# Shaping a minibinder against a PqqD family protein

The target is a PqqD family protein from Actinomycetes.

Target sequence: MPLHRERGVDVTVNPDGWLVLRCGQTGEEHFYPPPFTVAWIALQRWGGNPHLATDEIAEMWQEDRSETFTAVEKWLDELRSAGLIRDDLS

Its site includes a largely nonpolar helical surface formed by P34, P35, T37, V38, I41, A42, M60 and W61. Around this lie the polar residues R45, E56, Q62 and E63, and a stretch of strand and loop running from V13 to G17. The binder is a helical protein of 89 residues that meets the site with its second and third helices.

Starting binder sequence: MTVEEIIAELRRFLERLERTDNRLEALPETPRVRAALKFIRDVMFLMREHIEEVLSTPEPDLENVAAFYEGFGRDLAEAEEEARAIEGQ

Predicted complex (target, then binder):
Amino acid sequence: MPLHRERGVDVTVNPDGWLVLRCGQTGEEHFYPPPFTVAWIALQRWGGNPHLATDEIAEMWQEDRSETFTAVEKWLDELRSAGLIRDDLS
Amino acid sequence: MTVEEIIAELRRFLERLERTDNRLEALPETPRVRAALKFIRDVMFLMREHIEEVLSTPEPDLENVAAFYEGFGRDLAEAEEEARAIEGQ
């Protein structure tokens, strides 16, 4: 269940706070506003565990954890579909 | 500016953001207030992460550190301006 970026995907945080994921295979860049940068950093801090990352994010925003998890999972599904992240099965 | 001076300035930015957060928390909760608070908390989170990263890097890239300092400065100005606009309603 831990999530990791795909091989060949470059991750950059721009000075404006936006998250940029670049697919090395296609050269496509995917831009996400600062709330997603926060989510990404929390994911990395918690070893790719979306439940633990959501706990931190929901606490910080003072929002319902269930709603926060739903939003985070929807975004992660989009990243999976774009080939930007993977579940670490090994 | 030196990396050390930039970090000191970023800590002062955090203090200003915290004060702005407190001002907005005292207001009736509207969608505009909620959005402003969320923005402030995102900026504070990113700023703290950046400070920690810089402090843990043996020779940080001054050009990169300065770029983030300018970006966070714009974010702070935006947060303070929005708070004033909300208070003026």

All structures and outcomes here are computed rather than measured, with each effect judged by comparing predicted interfaces. Every step applies its substitutions to the parent sequence, meaning the best design up to that point, and is ranked against it. Substituted positions always belong to the binder.

## Step 1

Problem: What follows from K to R at position 38 and F to Y at position 45?

Solution: The variant ranks better and becomes the parent sequence. Both positions lie in helix 2. Binder R38 keeps the lysine's contact with target W61 and salt bridge to E63, and now also rests against E63. The tyrosine still covers target V38, I41 and M60, while adding hydrogen bonds to R45 and E56. Elsewhere, binder R41 engages target W61, and binder R34 pairs with target E67. Either substitution could account for the gain.

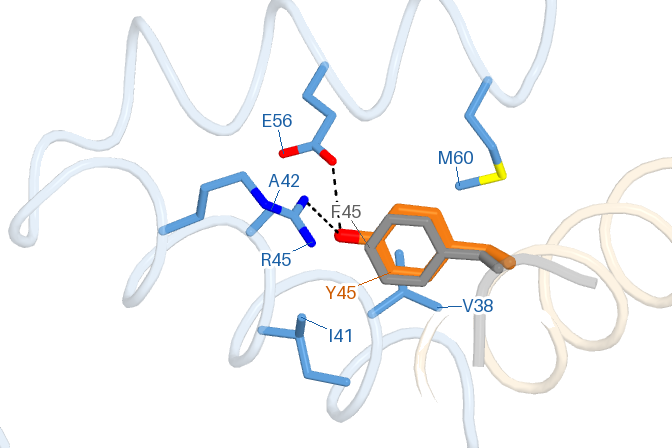
F to Y at position 45, with the old side chain gray, the new one orange, and target residues including V38, I41, R45, E56 and M60 blue. These views use one predicted model apiece and draw its polar contacts as dashes; only those that persist from model to model count as bonds in the text.

## Step 2

Problem: How does the binder fare with R to L at position 34 and D to P at position 75?

Solution: It ranks worse. In helix 2, leucine gives up the arginine's salt bridges to target E63 and E67. In helix 3, the aspartate only grazes target D16, whereas the proline meets V13, with the binder docked differently. Lost charge pairing and proline's tendency to disrupt helices are both plausible causes.

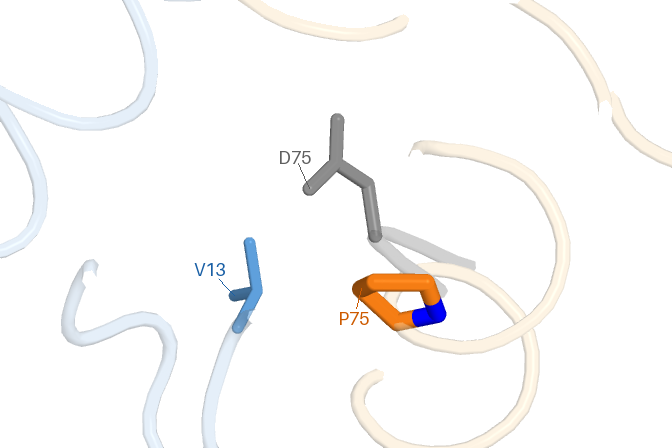
D to P at position 75 beside target V13, with the old binder superimposed on the new pose.

## Step 3

Problem: What is the effect of D to T at position 42 with Y to F at position 45?

Solution: This pair ranks far better and is carried forward. Threonine, in helix 2, keeps the aspartate's hydrogen bond to target W61 but sits against P34 and P35 instead of V38. The restored phenylalanine loses the tyrosine's hydrogen bonds while still covering target V38, I41 and M60. A neutral threonine is probably easier to bury here than a charged aspartate, though its share of the gain is not isolated.

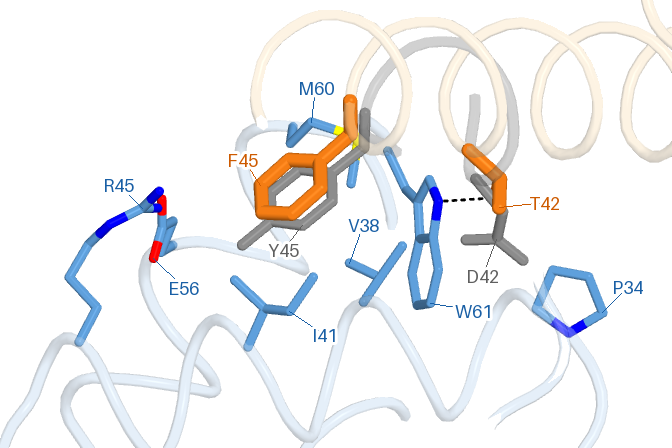
D to T at position 42 and Y to F at position 45, among target residues including P34, V38, I41, M60 and W61.

## Step 4

Problem: What happens with E to S at position 25 and R to T at position 41?

Solution: Binding is predicted to diminish sharply. Binder E25, in helix 1, only brushes target Q62, and serine has no lasting contact. Binder R41, in helix 2, lies along target W61 and Q62 and hydrogen bonds to the W61 backbone. Threonine touches target M60 and W61 but lacks that bond, which seems the likelier cost.

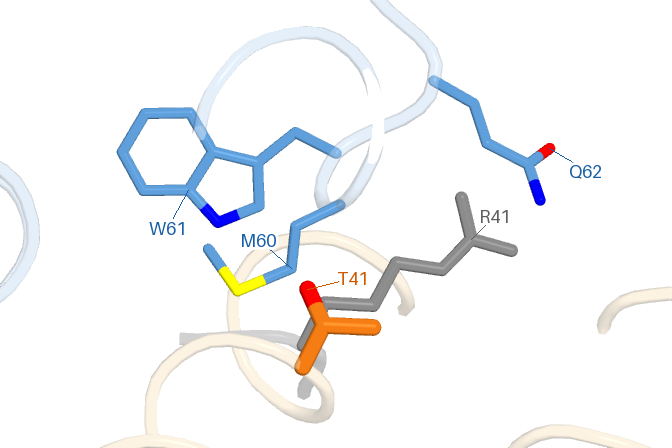
R to T at position 41, near target M60, W61 and Q62.

## Step 5

Problem: How do R to Y at position 38 and R to S at position 41 compare with the parent sequence?

Solution: Together they rank worse. Tyrosine leans on target P35 and W61 but cannot replace the salt bridge to E63. Serine scarcely reaches target M60 and W61, and the backbone hydrogen bond disappears. This edge of the site appears to suit long, positively charged side chains.

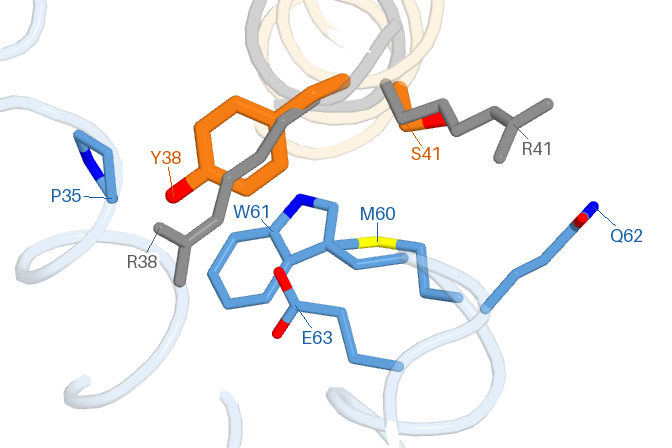
R to Y at position 38 and R to S at position 41, with target P35 and M60 through E63.

## Step 6

Problem: What comes of R to V at position 38 and T to L at position 42?

Solution: The design ranks far worse. In the parent sequence, these positions supply a salt bridge to target E63 and a hydrogen bond to W61, and neither new side chain can make such bonds. The variant cannot be placed reliably on the target, so this explanation rests on chemistry alone.

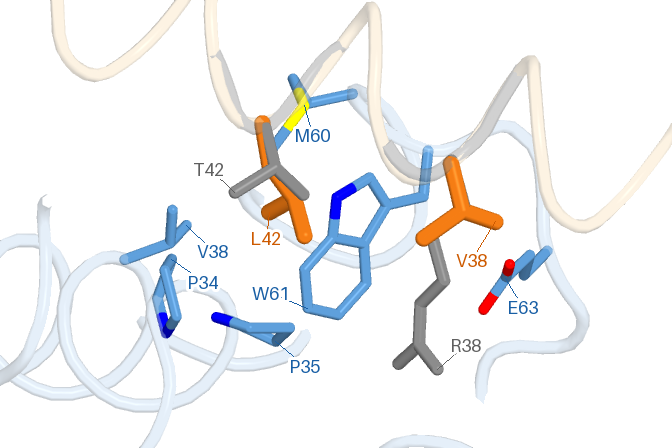
R to V at position 38 and T to L at position 42, overlaid on the parent's pose near target P34, P35, W61 and E63.

## Step 7

Problem: Where does R to I at position 38, with R to W at position 41, leave the design?

Solution: It ranks far worse. Isoleucine contacts target P35 and W61, and tryptophan lies against W61 and Q62, but the arginines' salt bridge and backbone hydrogen bond are gone. Binder T42 also loses its hydrogen bond to target W61. New contacts with target P34 and G17 apparently cannot make up for these polar links.

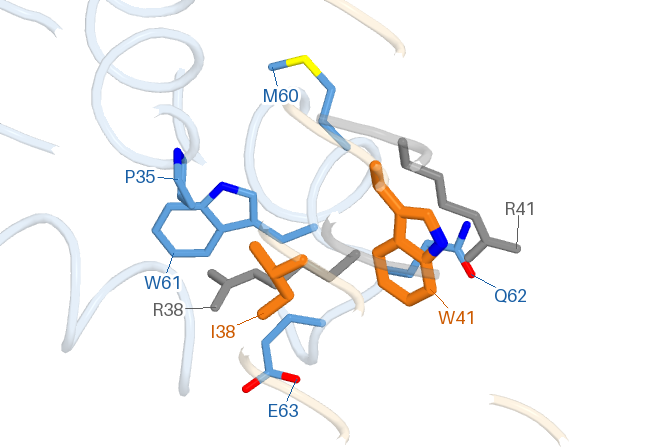
R to I at position 38 and R to W at position 41, beside target P35, W61, Q62 and E63.

## Step 8

Problem: What do R to T at position 38 and F to L at position 45 do?

Solution: They are predicted to diminish binding greatly. Threonine meets target P35 and W61 without pairing with E63. Leucine retains only target M60 from the phenylalanine's patch, suggesting that it is too small to span across to V38 and I41. The binder shifts, and its R41 lets go of target W61.

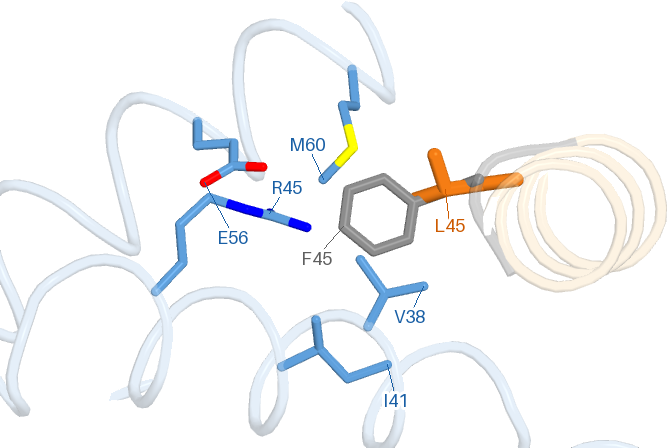
F to L at position 45, facing target V38, I41, R45, E56 and M60.

## Step 9

Problem: What if R to T at position 38 comes with F to K at position 45?

Solution: This variant ranks far worse. No dependable docking emerges, so its contacts are unknown. Threonine removes the charge that pairs with target E63, and lysine would bring a charge to the nonpolar patch of target V38, I41 and M60. Both are plausible penalties.

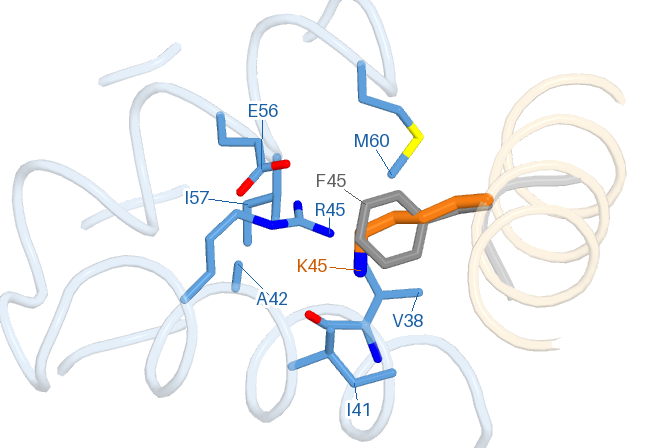
F to K at position 45, overlaid on the parent's pose among target residues including V38, I41, R45 and M60.

## Step 10

Problem: How does the design respond to T to G at position 42 and L to F at position 46?

Solution: It ranks worse. Glycine only skims the target and loses the hydrogen bond to W61. At neighbouring position 46 in helix 2, phenylalanine keeps the leucine's contacts with target T37 and V38 and adds G17, P34 and I41. However, the binder moves, and its F45 leaves target V38 and I41. The larger ring may crowd the interface, or glycine may loosen the helix.

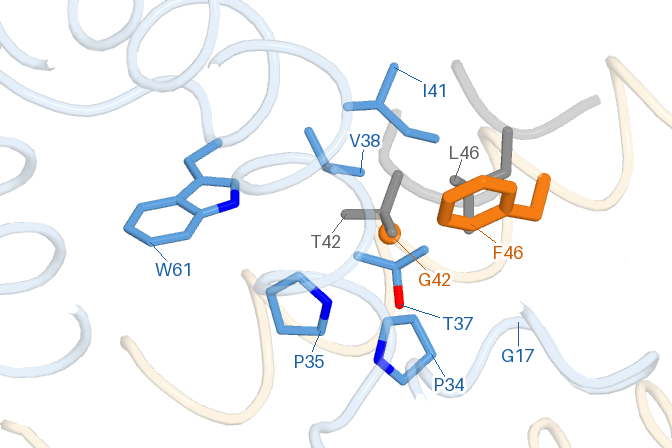
T to G at position 42 and L to F at position 46, with target residues including G17, P34, T37, V38 and W61.

## Step 11

Problem: What results from T to Y at position 42 and A to E at position 67?

Solution: Predicted binding diminishes steeply. The binder's placement is too uncertain to read contacts from. Tyrosine may be too bulky for the threonine's space beside target P34, P35 and W61, while glutamate puts a charge in helix 3 where alanine rests on target P15.

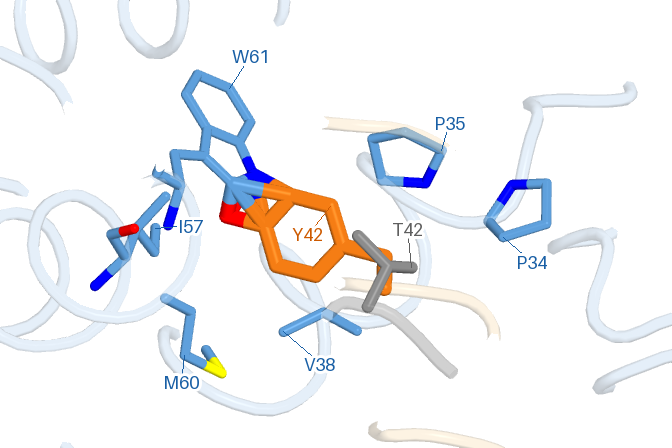
T to Y at position 42, shown with target P34, P35, V38, I57, M60 and W61.

## Step 12

Problem: How do F to Y at position 45 and E to I at position 49 fare?

Solution: The pair ranks worse. Tyrosine touches target V38 and M60 but loses I41, and forms none of the hydrogen bonds seen in step 1. Binder E49, in helix 2, contacts target I41 and makes a salt bridge with R45, whereas isoleucine finds no stable partner. Binder L46 also loses target V38, so poorer coverage of the nonpolar patch may be responsible.

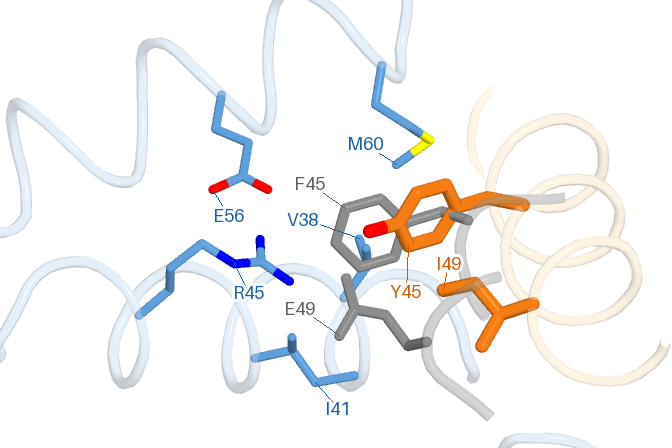
F to Y at position 45 and E to I at position 49, near target V38, I41, R45, E56 and M60.

## Step 13

Problem: What is the outcome of R to M at position 38 and F to M at position 68?

Solution: The variant ranks far worse. Binder M38 still touches target W61 but has no charge to offer E63. In helix 3, binder F68 covers target V13, N14 and P15, while its replacement hardly reaches P15. Flexible methionine seems a poor stand-in for the charge, the ring or both.

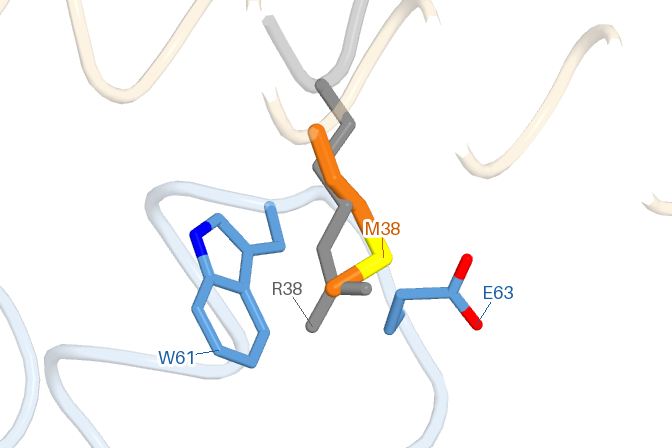
R to M at position 38, beside target W61 and E63.

## Step 14

Problem: What follows from R to S at position 41 with E to L at position 49?

Solution: Binding is predicted to diminish markedly. Serine loses the hydrogen bond to the target W61 backbone and most of the arginine's packing. Leucine stays against target I41 but drops the salt bridge to R45. Steps 4, 5 and 7 also cast suspicion on losing binder R41, though none changes it alone.

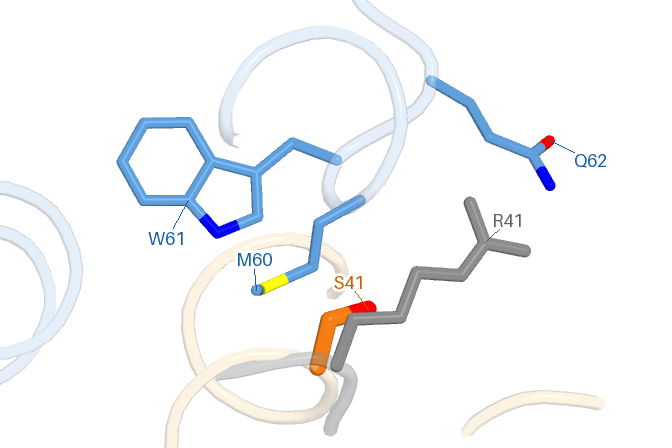
R to S at position 41, with target M60, W61 and Q62.

## Step 15

Problem: How does R to M at position 38 perform alongside G to I at position 71?

Solution: The combination ranks far worse. Methionine again keeps target W61 and forfeits the E63 salt bridge. In helix 3, isoleucine presses on target P15 and D16, where glycine makes only glancing contact with P15, and binder F68 loses target V13. The missing charge is a recurring suspect, but added bulk may also interfere.

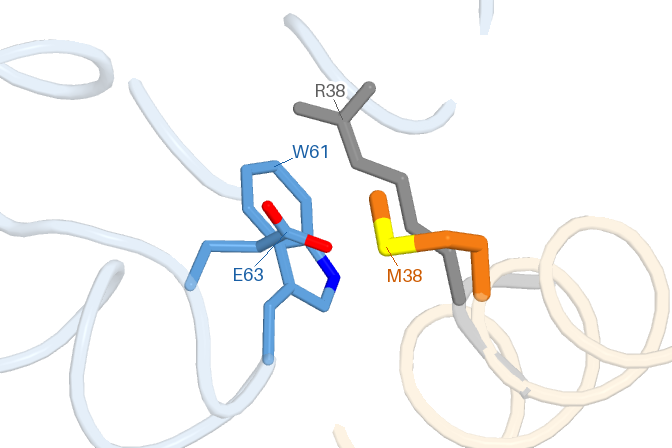
R to M at position 38, next to target W61 and E63.

## Step 16

Problem: What happens with L to W at position 46 and F to V at position 68?

Solution: The result ranks far worse. Tryptophan adds target G17 and P34 to the leucine's contacts, while valine loses hold of target V13 through P15. The binder shifts, its T42 loses the hydrogen bond to target W61, and its F45 leaves target V38 and I41. The resemblance to step 10 suggests that a large ring at position 46 displaces its neighbours.

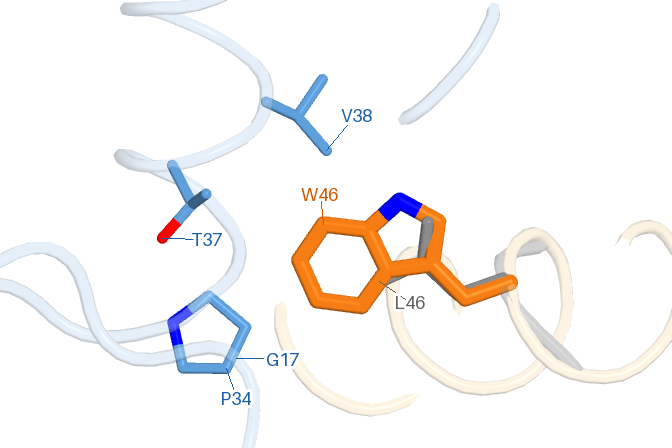
L to W at position 46 near target G17, P34, T37 and V38, with the old binder superimposed on the new pose.

## Step 17

Problem: What comes of E to A at position 49 and F to H at position 68?

Solution: These substitutions are predicted to boost binding, and both enter the parent sequence. Alanine keeps contact with target I41 without the salt bridge to R45, which now lies against binder F45. Histidine preserves the ring's contacts with target V13, N14 and P15 and adds a hydrogen bond to the V13 backbone. That bond may explain the gain, though the two effects are not separated. The salt bridge is evidently dispensable in this combination.

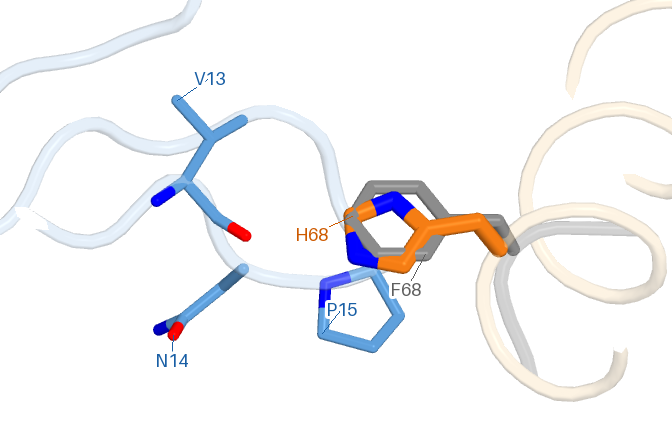
F to H at position 68, beside target V13, N14 and P15.

## Step 18

Problem: What is the effect of F to P at position 45 and L to S at position 46?

Solution: The design ranks worse. Proline keeps only target M60 of the phenylalanine's partners, and serine gives up the leucine's hold on target T37 and V38. As the binder moves, its H68 loses the hydrogen bond to target V13. Stripping the nonpolar centre probably unseats the interface, and proline may also distort helix 2.

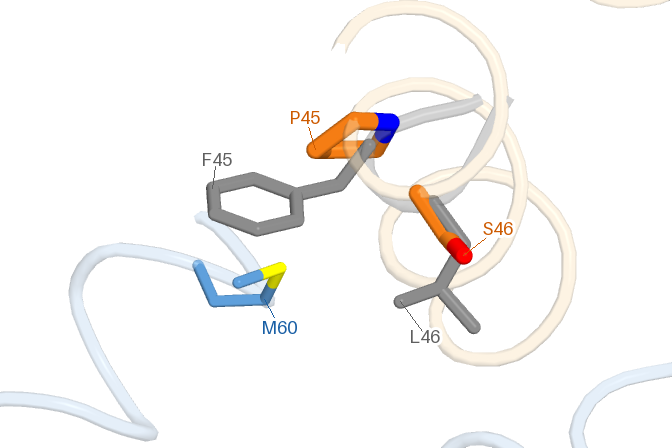
F to P at position 45 and L to S at position 46 near target M60, with the old binder superimposed on the new pose.

## Step 19

Problem: How does the binder fare with A to G at position 49 and E to D at position 52?

Solution: Binding is predicted to diminish. Glycine loses the alanine's contact with target I41, and aspartate, further along helix 2, lacks even the glutamate's faint touch on target R45. In the shifted complex, binder F45 loses both of those target residues and binder L46 loses target T37. The alanine's methyl group may help both to seat and to stiffen the helix.

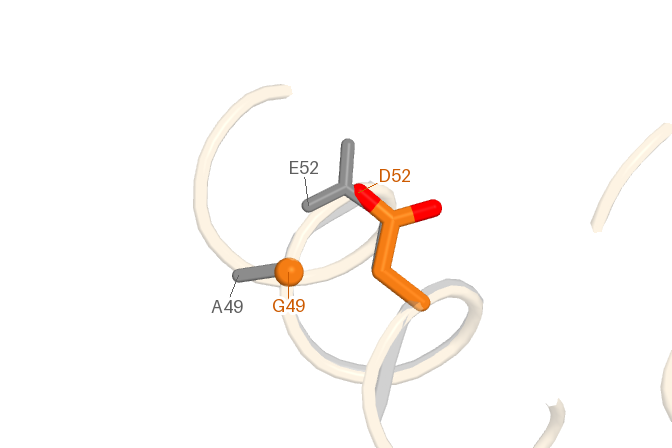
A to G at position 49 and E to D at position 52, with the old binder superimposed on the new pose and no target residue near enough to draw.

## What this target wants from a binder

The best design comes from step 17 and ranks far better than the start, with a confidently predicted interface. It carries K to R at position 38, D to T at position 42, E to A at position 49 and F to H at position 68.

Final binder sequence: MTVEEIIAELRRFLERLERTDNRLEALPETPRVRAALRFIRTVMFLMRAHIEEVLSTPEPDLENVAAHYEGFGRDLAEAEEEARAIEGQ

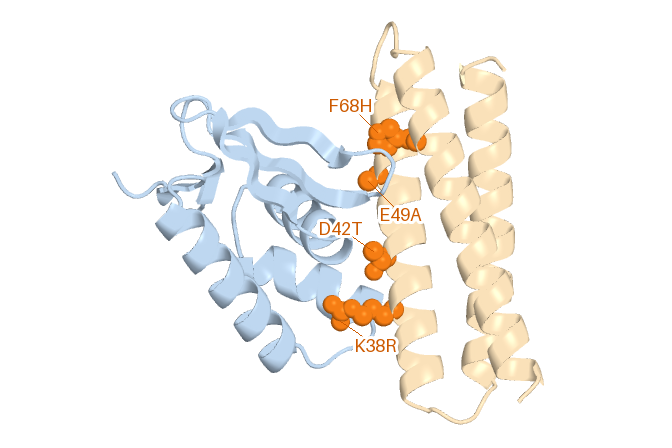
The whole final complex, with the target pale blue, the binder pale orange and the side chains that differ from the start as orange spheres.

Because the substitutions come in pairs, preferences at single positions are inferences. The predictions favor a nonpolar centre on helix 2: phenylalanine at position 45 across target V38, I41, R45 and M60, leucine at position 46 against target T37 and V38, and alanine at position 49 on target I41.

Around that centre, they favor side chains that combine packing with a polar bond. Arginine at position 38 rests on target W61 and pairs with E63, arginine at position 41 reaches the W61 backbone, and a compact, neutral threonine at position 42 hydrogen bonds to W61 beside P34. On helix 3, alanine at position 67 fits against target P15, while histidine at position 68 covers target V13 through P15 and bonds to the V13 backbone.

The predictions disfavor variants that remove either arginine, put bulky residues at position 42 or large rings at position 46, give up the rings at positions 45 or 68, or introduce proline or glycine into the contacting helices. Extra contacts appear to be worth little when they pull binder F45 off its nonpolar patch.